The target is a polymerase nucleotidyl transferase domain-containing protein from Actinomycetota.

Target sequence: MLVGERAEEVRVLLERLAAWAGRRPDVCALALVGSWARGAAGPTSDVDVVLLTTEPWRYVDHVDWLDDVGAVHLLQTRSWGAVTERRVALPSGLEVEFGIGSPSWASTDPVDPGTRRVVTDGLGVLHDPDGALARLVAAC

Starting nanobody, numbered sequentially along the chain: QLQLVESGGGLVQAGGSLRLSCTASGSTFQMGWFRQGPGKEREFVAYILWFSGTTYYADSVKGRFTISRDNAKNTLYLQMNSLKSEDTAVYYCAAFSLGVEGGLVWGKGTRVTVSS

Folding the sequences together gives this model.
Amino acid sequence: MLVGERAEEVRVLLERLAAWAGRRPDVCALALVGSWARGAAGPTSDVDVVLLTTEPWRYVDHVDWLDDVGAVHLLQTRSWGAVTERRVALPSGLEVEFGIGSPSWASTDPVDPGTRRVVTDGLGVLHDPDGALARLVAAC
Amino acid sequence: QLQLVESGGGLVQAGGSLRLSCTASGSTFQMGWFRQGPGKEREFVAYILWFSGTTYYADSVKGRFTISRDNAKNTLYLQMNSLKSEDTAVYYCAAFSLGVEGGLVWGKGTRVTVSS
């Protein structure tokens, strides 16, 4: 798949994820990060998404929501302190990594150094009903 | 590489209006306005999601500012009404696009000065 065709697939995926997040009251923010957000994506690049929620256990301890986002395989779950990564595959073979955390990930008082690095590399807002991501981008 | 050009800044009396424009050199995923006042940190003003048209505003500008977008022209607008001295700032456009030339891009800014 050419990078341009993959970019359109990713655009459609992000639209689906944003709509899905809008139907979930506990999801406070959803953002694209990583190589797609920093303009460095190639044909095999995974899509990296940060999911901020008041109820992280819903996304860390369960798999039912993976069907809702269109995943067909769960490849890996891995904890990194306050963030848990869940890597999945779509039917096309496109891999998506969800970084699941609490709303404090986007705190600006102070901005966590790790969060700052992620944002300054590039961040695309998908869902931000309370403006937490917008304020975070401004602080970085 | 995506580039953003802001325009429409200037000197205006309190209570007046200005319309800012930001033209993008290519397709964008989402766009927004930010500002930095004298001696202050950069703050969020407004942004709009391309797929839904949903808009978000900072509390300080709600009811006075309106963000809009003309997709045919790749242009983002900020209509600023009932301007206050506190709105004096350099206003920055930010945009995001996908692909190998994508990512988050900032404009150079356009200065707005509100005199009393």

None of these binders was made or assayed; structures and binding effects alike are predictions.

## Variant 1: W50->L/G99->E

The predicted outcome of W50->L/G99->E was no real change in binding. Binder W50 had only grazed target E15, and binder G99 had brushed target W36 and G39. Neither replacement made a lasting contact, suggesting that those light touches contributed little. The starting design remained the template.

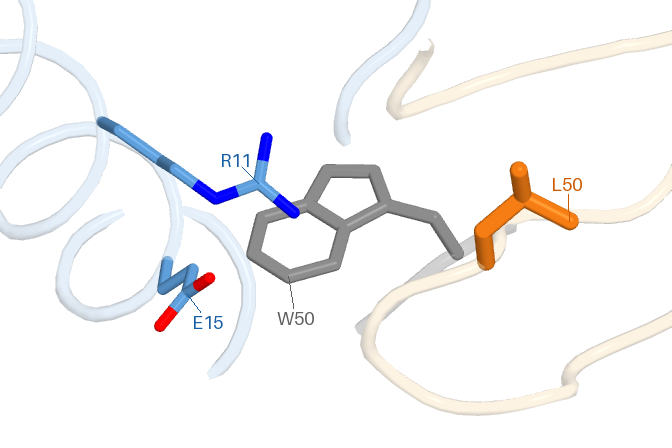
W50->L near target R11 and E15, with the old side chain gray, the new one orange and target residues blue. Each close-up shows one of several predicted models, with close polar atoms joined by dashes; the text follows the consensus of the predictions, so the two can differ.

## Variant 2: Q30->T

According to the structural model, Q30->T decreased binding. Binder Q30 had rested against target V125 and hydrogen-bonded to its backbone. The variant could not be placed reliably, but threonine is probably too short to reproduce that bond.

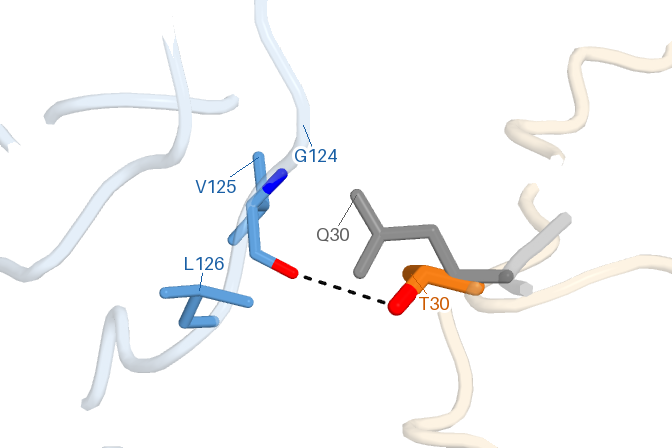
Q30->T beside target G124, V125 and L126.

## Variant 3: Q30->F/F96->Y

With Q30->F/F96->Y, the binder was predicted to bind far more weakly than the template, and its pose was uncertain. Phenylalanine cannot make glutamine's hydrogen bond to target V125, while tyrosine adds a hydroxyl to a ring that had nestled against target L32, A37 and G124. Either mutation could have been responsible.

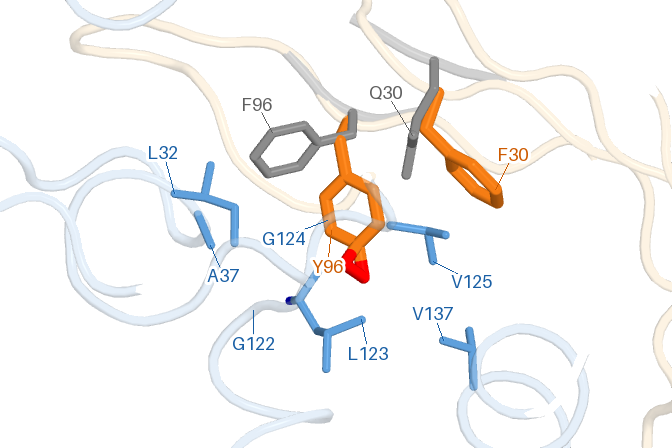
Q30->F/F96->Y among target L32, A37, G124 and V125.

## Variant 4: F51->Y

In terms of predicted binding, F51->Y was a step backward. Binder F51 had lain against E15 and A18 on a target helix. The added hydroxyl may have been costly to bury there, although no dependable pose emerged to support this.

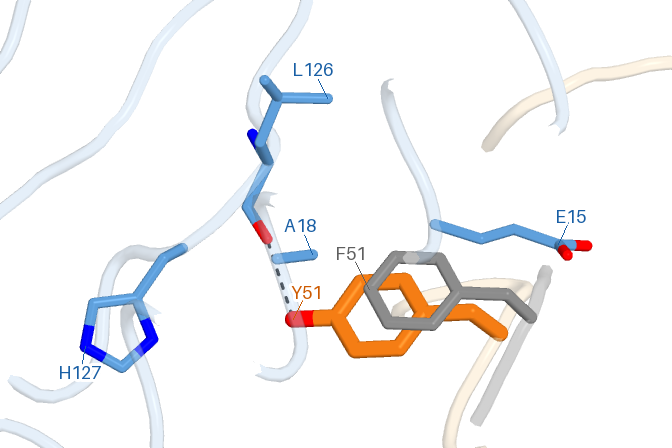
F51->Y near target E15, A18, L126 and H127.

## Variant 5: G103->D

The computed affinity with G103->D fell far below the template's. Binder G103 had skimmed target A37, R38 and G39, and the variant found no convincing placement. Aspartate might have paired with that arginine, so the loss suggests that glycine's small size or backbone freedom mattered more.

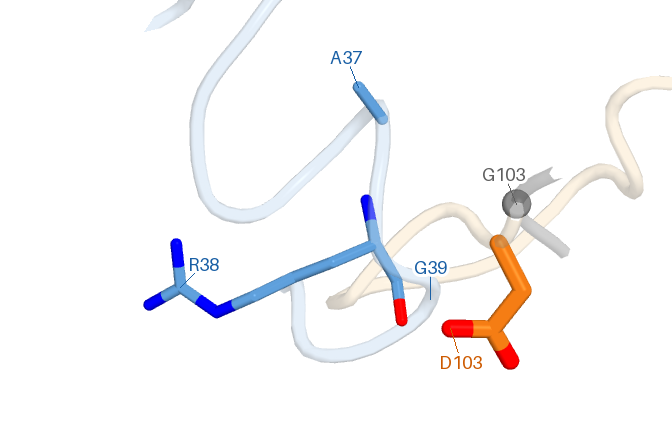
G103->D, laid onto the template's pose, beside target A37, R38 and G39.

## Variant 6: Q30->I/G103->Y

The modelled outcome of Q30->I/G103->Y was a large loss of binding, with no trustworthy pose. Isoleucine removed the amide that had bonded to target V125, and tyrosine added bulk where glycine had approached target A37 to G39. Both positions had already resisted substitution, so both plausibly contributed.

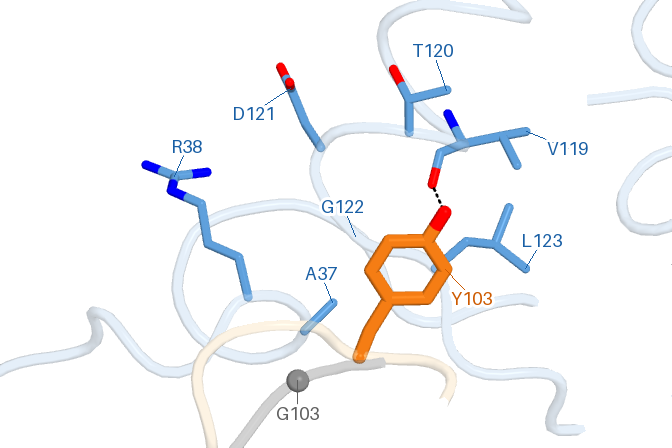
G103->Y with target A37, R38 and V119 through L123.

## Variant 7: G99->H/L104->F

According to the model, G99->H/L104->F reduced binding. Both original residues had made only glancing contacts, the glycine with target W36 and G39, the leucine with target A37 and V137. The new rings may have crowded the interface, but their placement was too uncertain to tell.

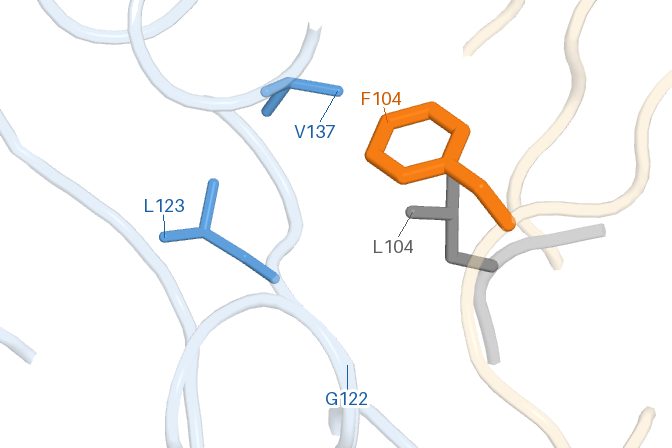
L104->F near target G122, L123 and V137.

## Variant 8: W50->F/S97->L

The binder carrying W50->F/S97->L was predicted to bind much more weakly than the template. The tryptophan had just reached target E15, and the serine target W36. With such slight contacts beforehand and no reliable pose afterward, the loss went unexplained.

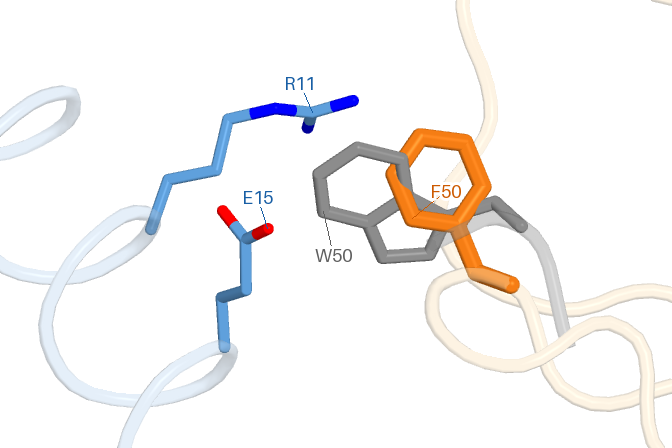
W50->F beside target R11 and E15.

## Variant 9: W50->R

For modelled binding, W50->R was a large step backward, and the pose was unresolved. Losing the light contact with target E15 seemed an unlikely cause, since leucine had been tolerated here in variant 1. Repulsion between the new arginine and nearby target R11 was one possibility.

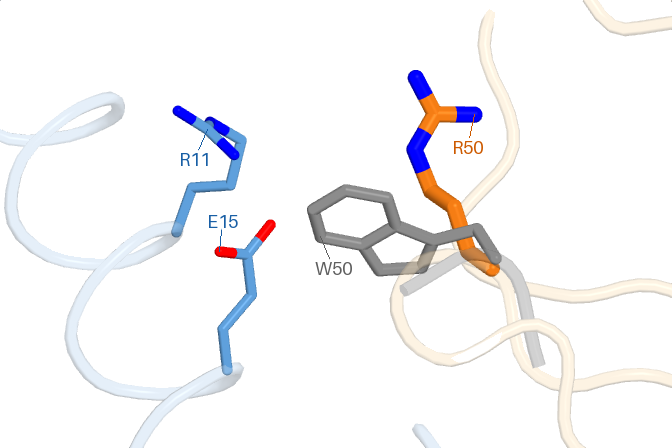
W50->R with target R11 and E15.

## Variant 10: L104->N

The predicted affinity conferred by L104->N exceeded the template's. Leucine had hardly engaged target A37 and V137, whereas asparagine hydrogen-bonded to the backbone of target L123. Trading a loosely held hydrophobic group for an amide with a defined partner probably explained the gain. This variant became the template.

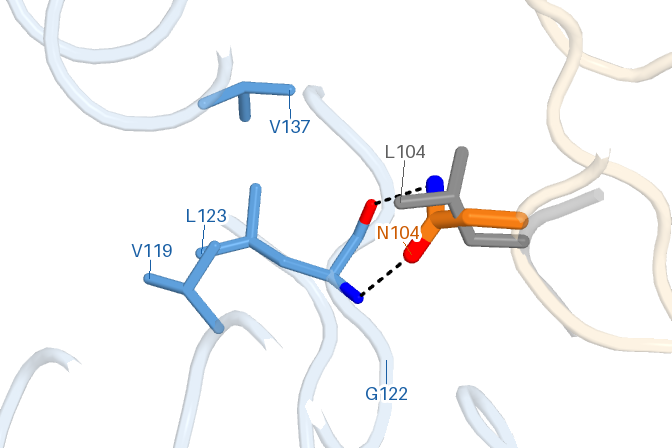
L104->N among target V119, G122, L123 and V137.

## Variant 11: Y56->L/L98->I

The computed outcome of Y56->L/L98->I was a large gain in binding. Binder Y56 had leaned on target D128 and P129, bonding to the aspartate's backbone; the smaller leucine settled against target G131 instead. At binder position 98, isoleucine kept the contact with target R11 but exchanged target L14 for L32. This comparison alone could not apportion the credit, and both mutations entered the template.

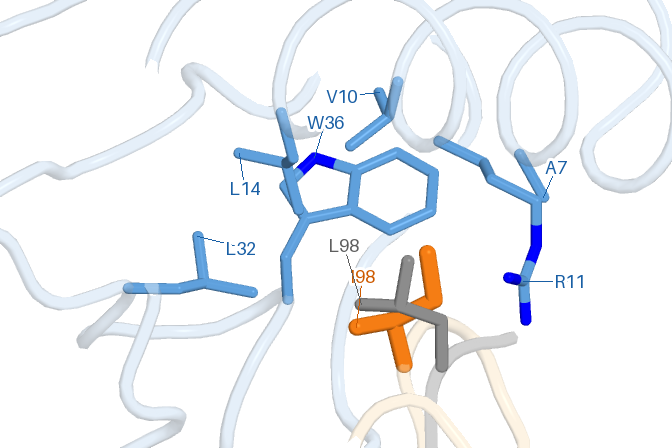
L98->I among target V10, R11, L14, L32 and W36.

## Variant 12: F96->Q

According to the structural model, F96->Q sharply decreased binding and left the pose undetermined. Binder F96 had occupied a largely nonpolar patch formed by target L32, A37, L123 and G124. A flexible, polar glutamine was presumably a poor substitute for the ring there.

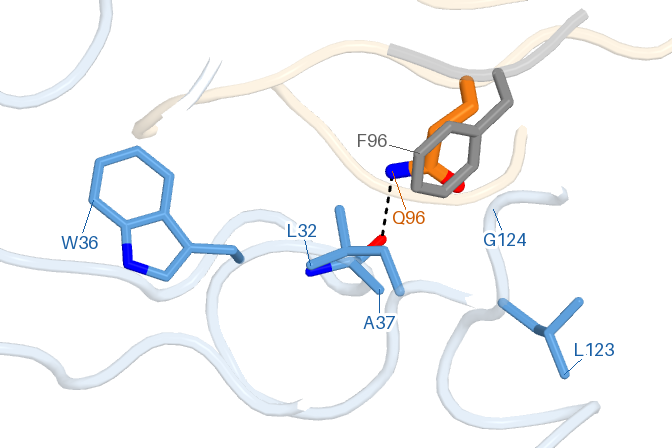
F96->Q with target L32, W36, A37, L123 and G124.

## Variant 13: I98->L

With the reversion I98->L, the binder was predicted to bind more strongly than the template, and it took over that role. Isoleucine had contacted target R11 and L32; leucine fitted against target V10, R11 and L14, its branching apparently better suited to that helix face. Only Y56->L now remained from variant 11, which identified it as the source of that gain, despite the hydrogen bond it had cost.

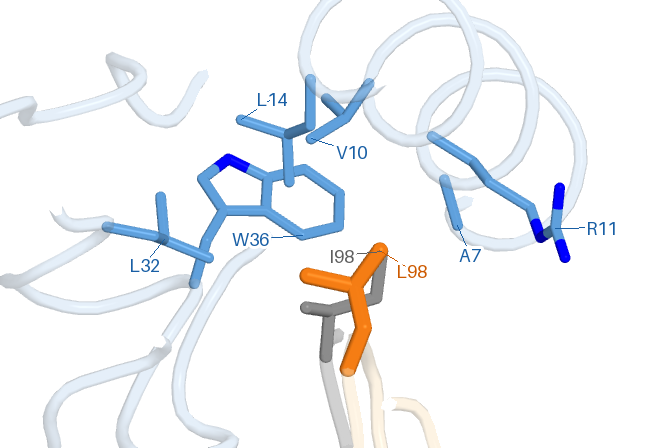
I98->L beside target V10, R11, L14 and L32.

## Variant 14: W50->D/F51->W

In terms of predicted binding, W50->D/F51->W was an improvement, and both mutations were carried forward. Binder W50 had grazed target R11; aspartate made no persistent contact, though its charge may have suited that neighborhood. Binder W51 kept phenylalanine's contacts with target E15, A18 and L126 but gave up L14, while binder F29 gained contacts with target L14 and L126. The two aromatics may have covered this surface better together, but neither mutation was tried alone.

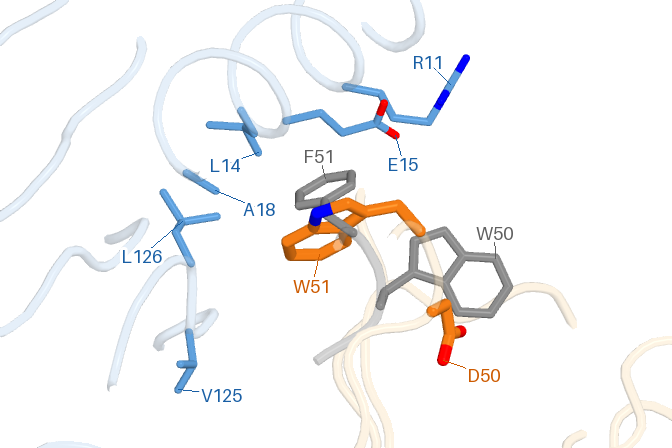
W50->D/F51->W near target R11, L14, E15, A18 and L126.

## Variant 15: L98->W/G102->Y

The expected affinity with L98->W/G102->Y trailed the template's by a wide margin. Tryptophan met the same target residues as leucine (V10, R11, L14 and W36), and tyrosine, like glycine, only brushed target R38 and G39. Binder L49 picked up target V125, but binder F29 lost target L14 and L126, suggesting that the added bulk disturbed neighboring packing.

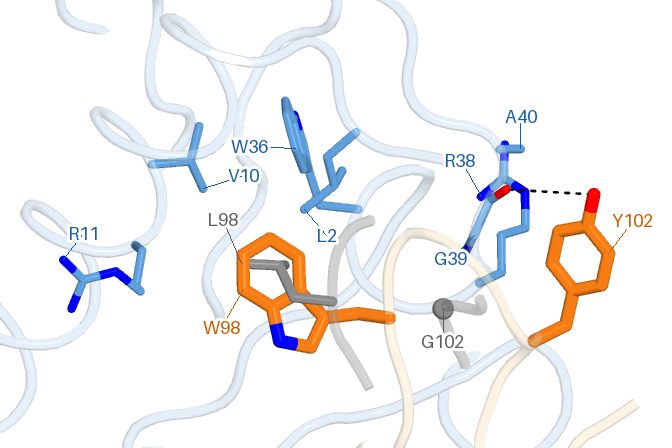
L98->W/G102->Y among target V10, R11, W36, R38 and G39.

## Variant 16: Y47->K

The predicted outcome of Y47->K was a severe loss of binding. Binder Y47 had covered target V125 and A134. No credible pose was found for the variant, but a charged, flexible lysine would probably cover those nonpolar side chains poorly.

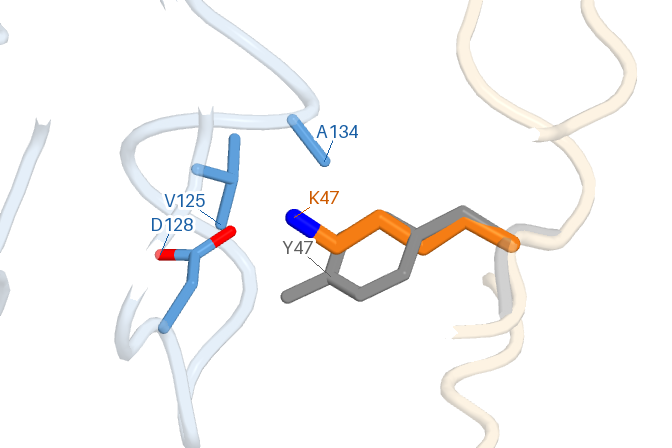
Y47->K, laid onto the template's pose, near target V125, D128 and A134.

## Variant 17: L56->R/F96->A

In the model, L56->R/F96->A greatly decreased binding. Binder L56 had sat loosely by the target's D128 to G131 loop, where arginine now met P129 and bonded to its backbone. Alanine, however, gave up the ring's contacts with target L32, A37 and L123 and scarcely reached G124. Binder F29 left target L14 for L32 and G124, as though filling the vacancy. Given variant 12, the missing ring was the likelier cause.

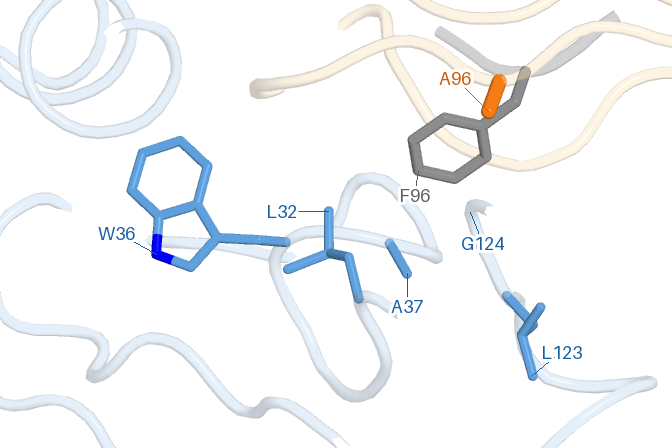
F96->A with target L32, W36, A37, L123 and G124.

## Variant 18: L56->G/V100->P

The binder carrying L56->G/V100->P was predicted to bind far more weakly than the template. Glycine lost leucine's light contacts around target G131, while proline pressed on target V3, which valine had only grazed. Binder Y47 also lost target V125, and binder L98 lost target V10 and W36. Both mutations alter backbone flexibility, so either could have displaced those side chains.

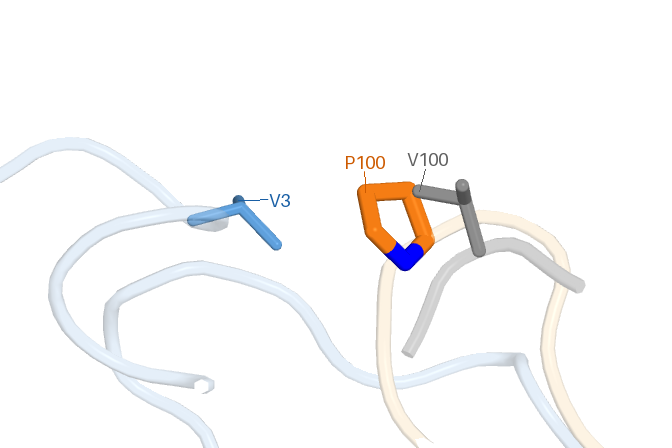
V100->P beside target V3.

## The final design

The best design was variant 14, predicted to bind far better than the starting nanobody, with a confidently modelled interface. It carried W50->D/F51->W/Y56->L/L104->N.

Final sequence: QLQLVESGGGLVQAGGSLRLSCTASGSTFQMGWFRQGPGKEREFVAYILDWSGTTLYADSVKGRFTISRDNAKNTLYLQMNSLKSEDTAVYYCAAFSLGVEGGNVWGKGTRVTVSS

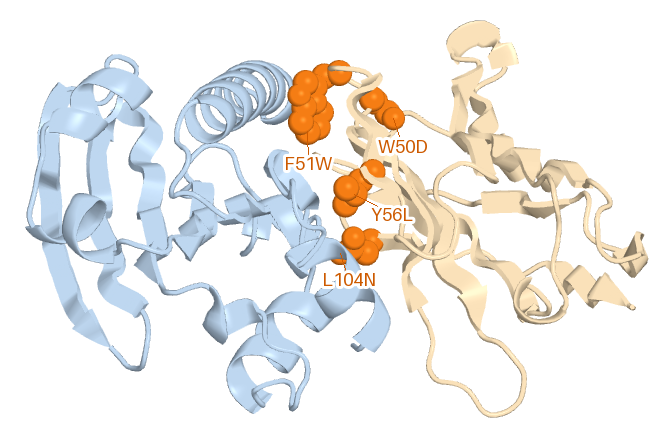
The final complex, with the target pale blue, the binder pale orange and side chains that differ from the start as orange spheres.

The predictions favor a hydrophobic center with closely matched shapes: binder F96 against target L32, A37, L123 and G124, and binder L98 against target V10, R11, L14 and W36. Aromatics surround it, with binder F29 and W51 spanning the target's L14 to A18 helix face and L126, and binder Y47 covering target V125 and A134. Binder F34, F44 and W106, never varied, meet the target helix bearing A134, V137 and A138.

The favored polar contacts go to the target's backbone, chiefly from binder amides Q30 and N104 to target V125 and L123, respectively. Binder R42 also bonds to the backbone of target A138, and the backbone of binder G103 to that of target A37.

On the binder, the predictions prefer leucine at 56 and glycine at 103. They argue against replacing the amide at 30 or the rings at 47 and 96, and against arginine at 50, tyrosine at 51 and isoleucine at 98. Adding bulk to the loop from 97 to 104 also tended to fare poorly, although mostly in paired mutations.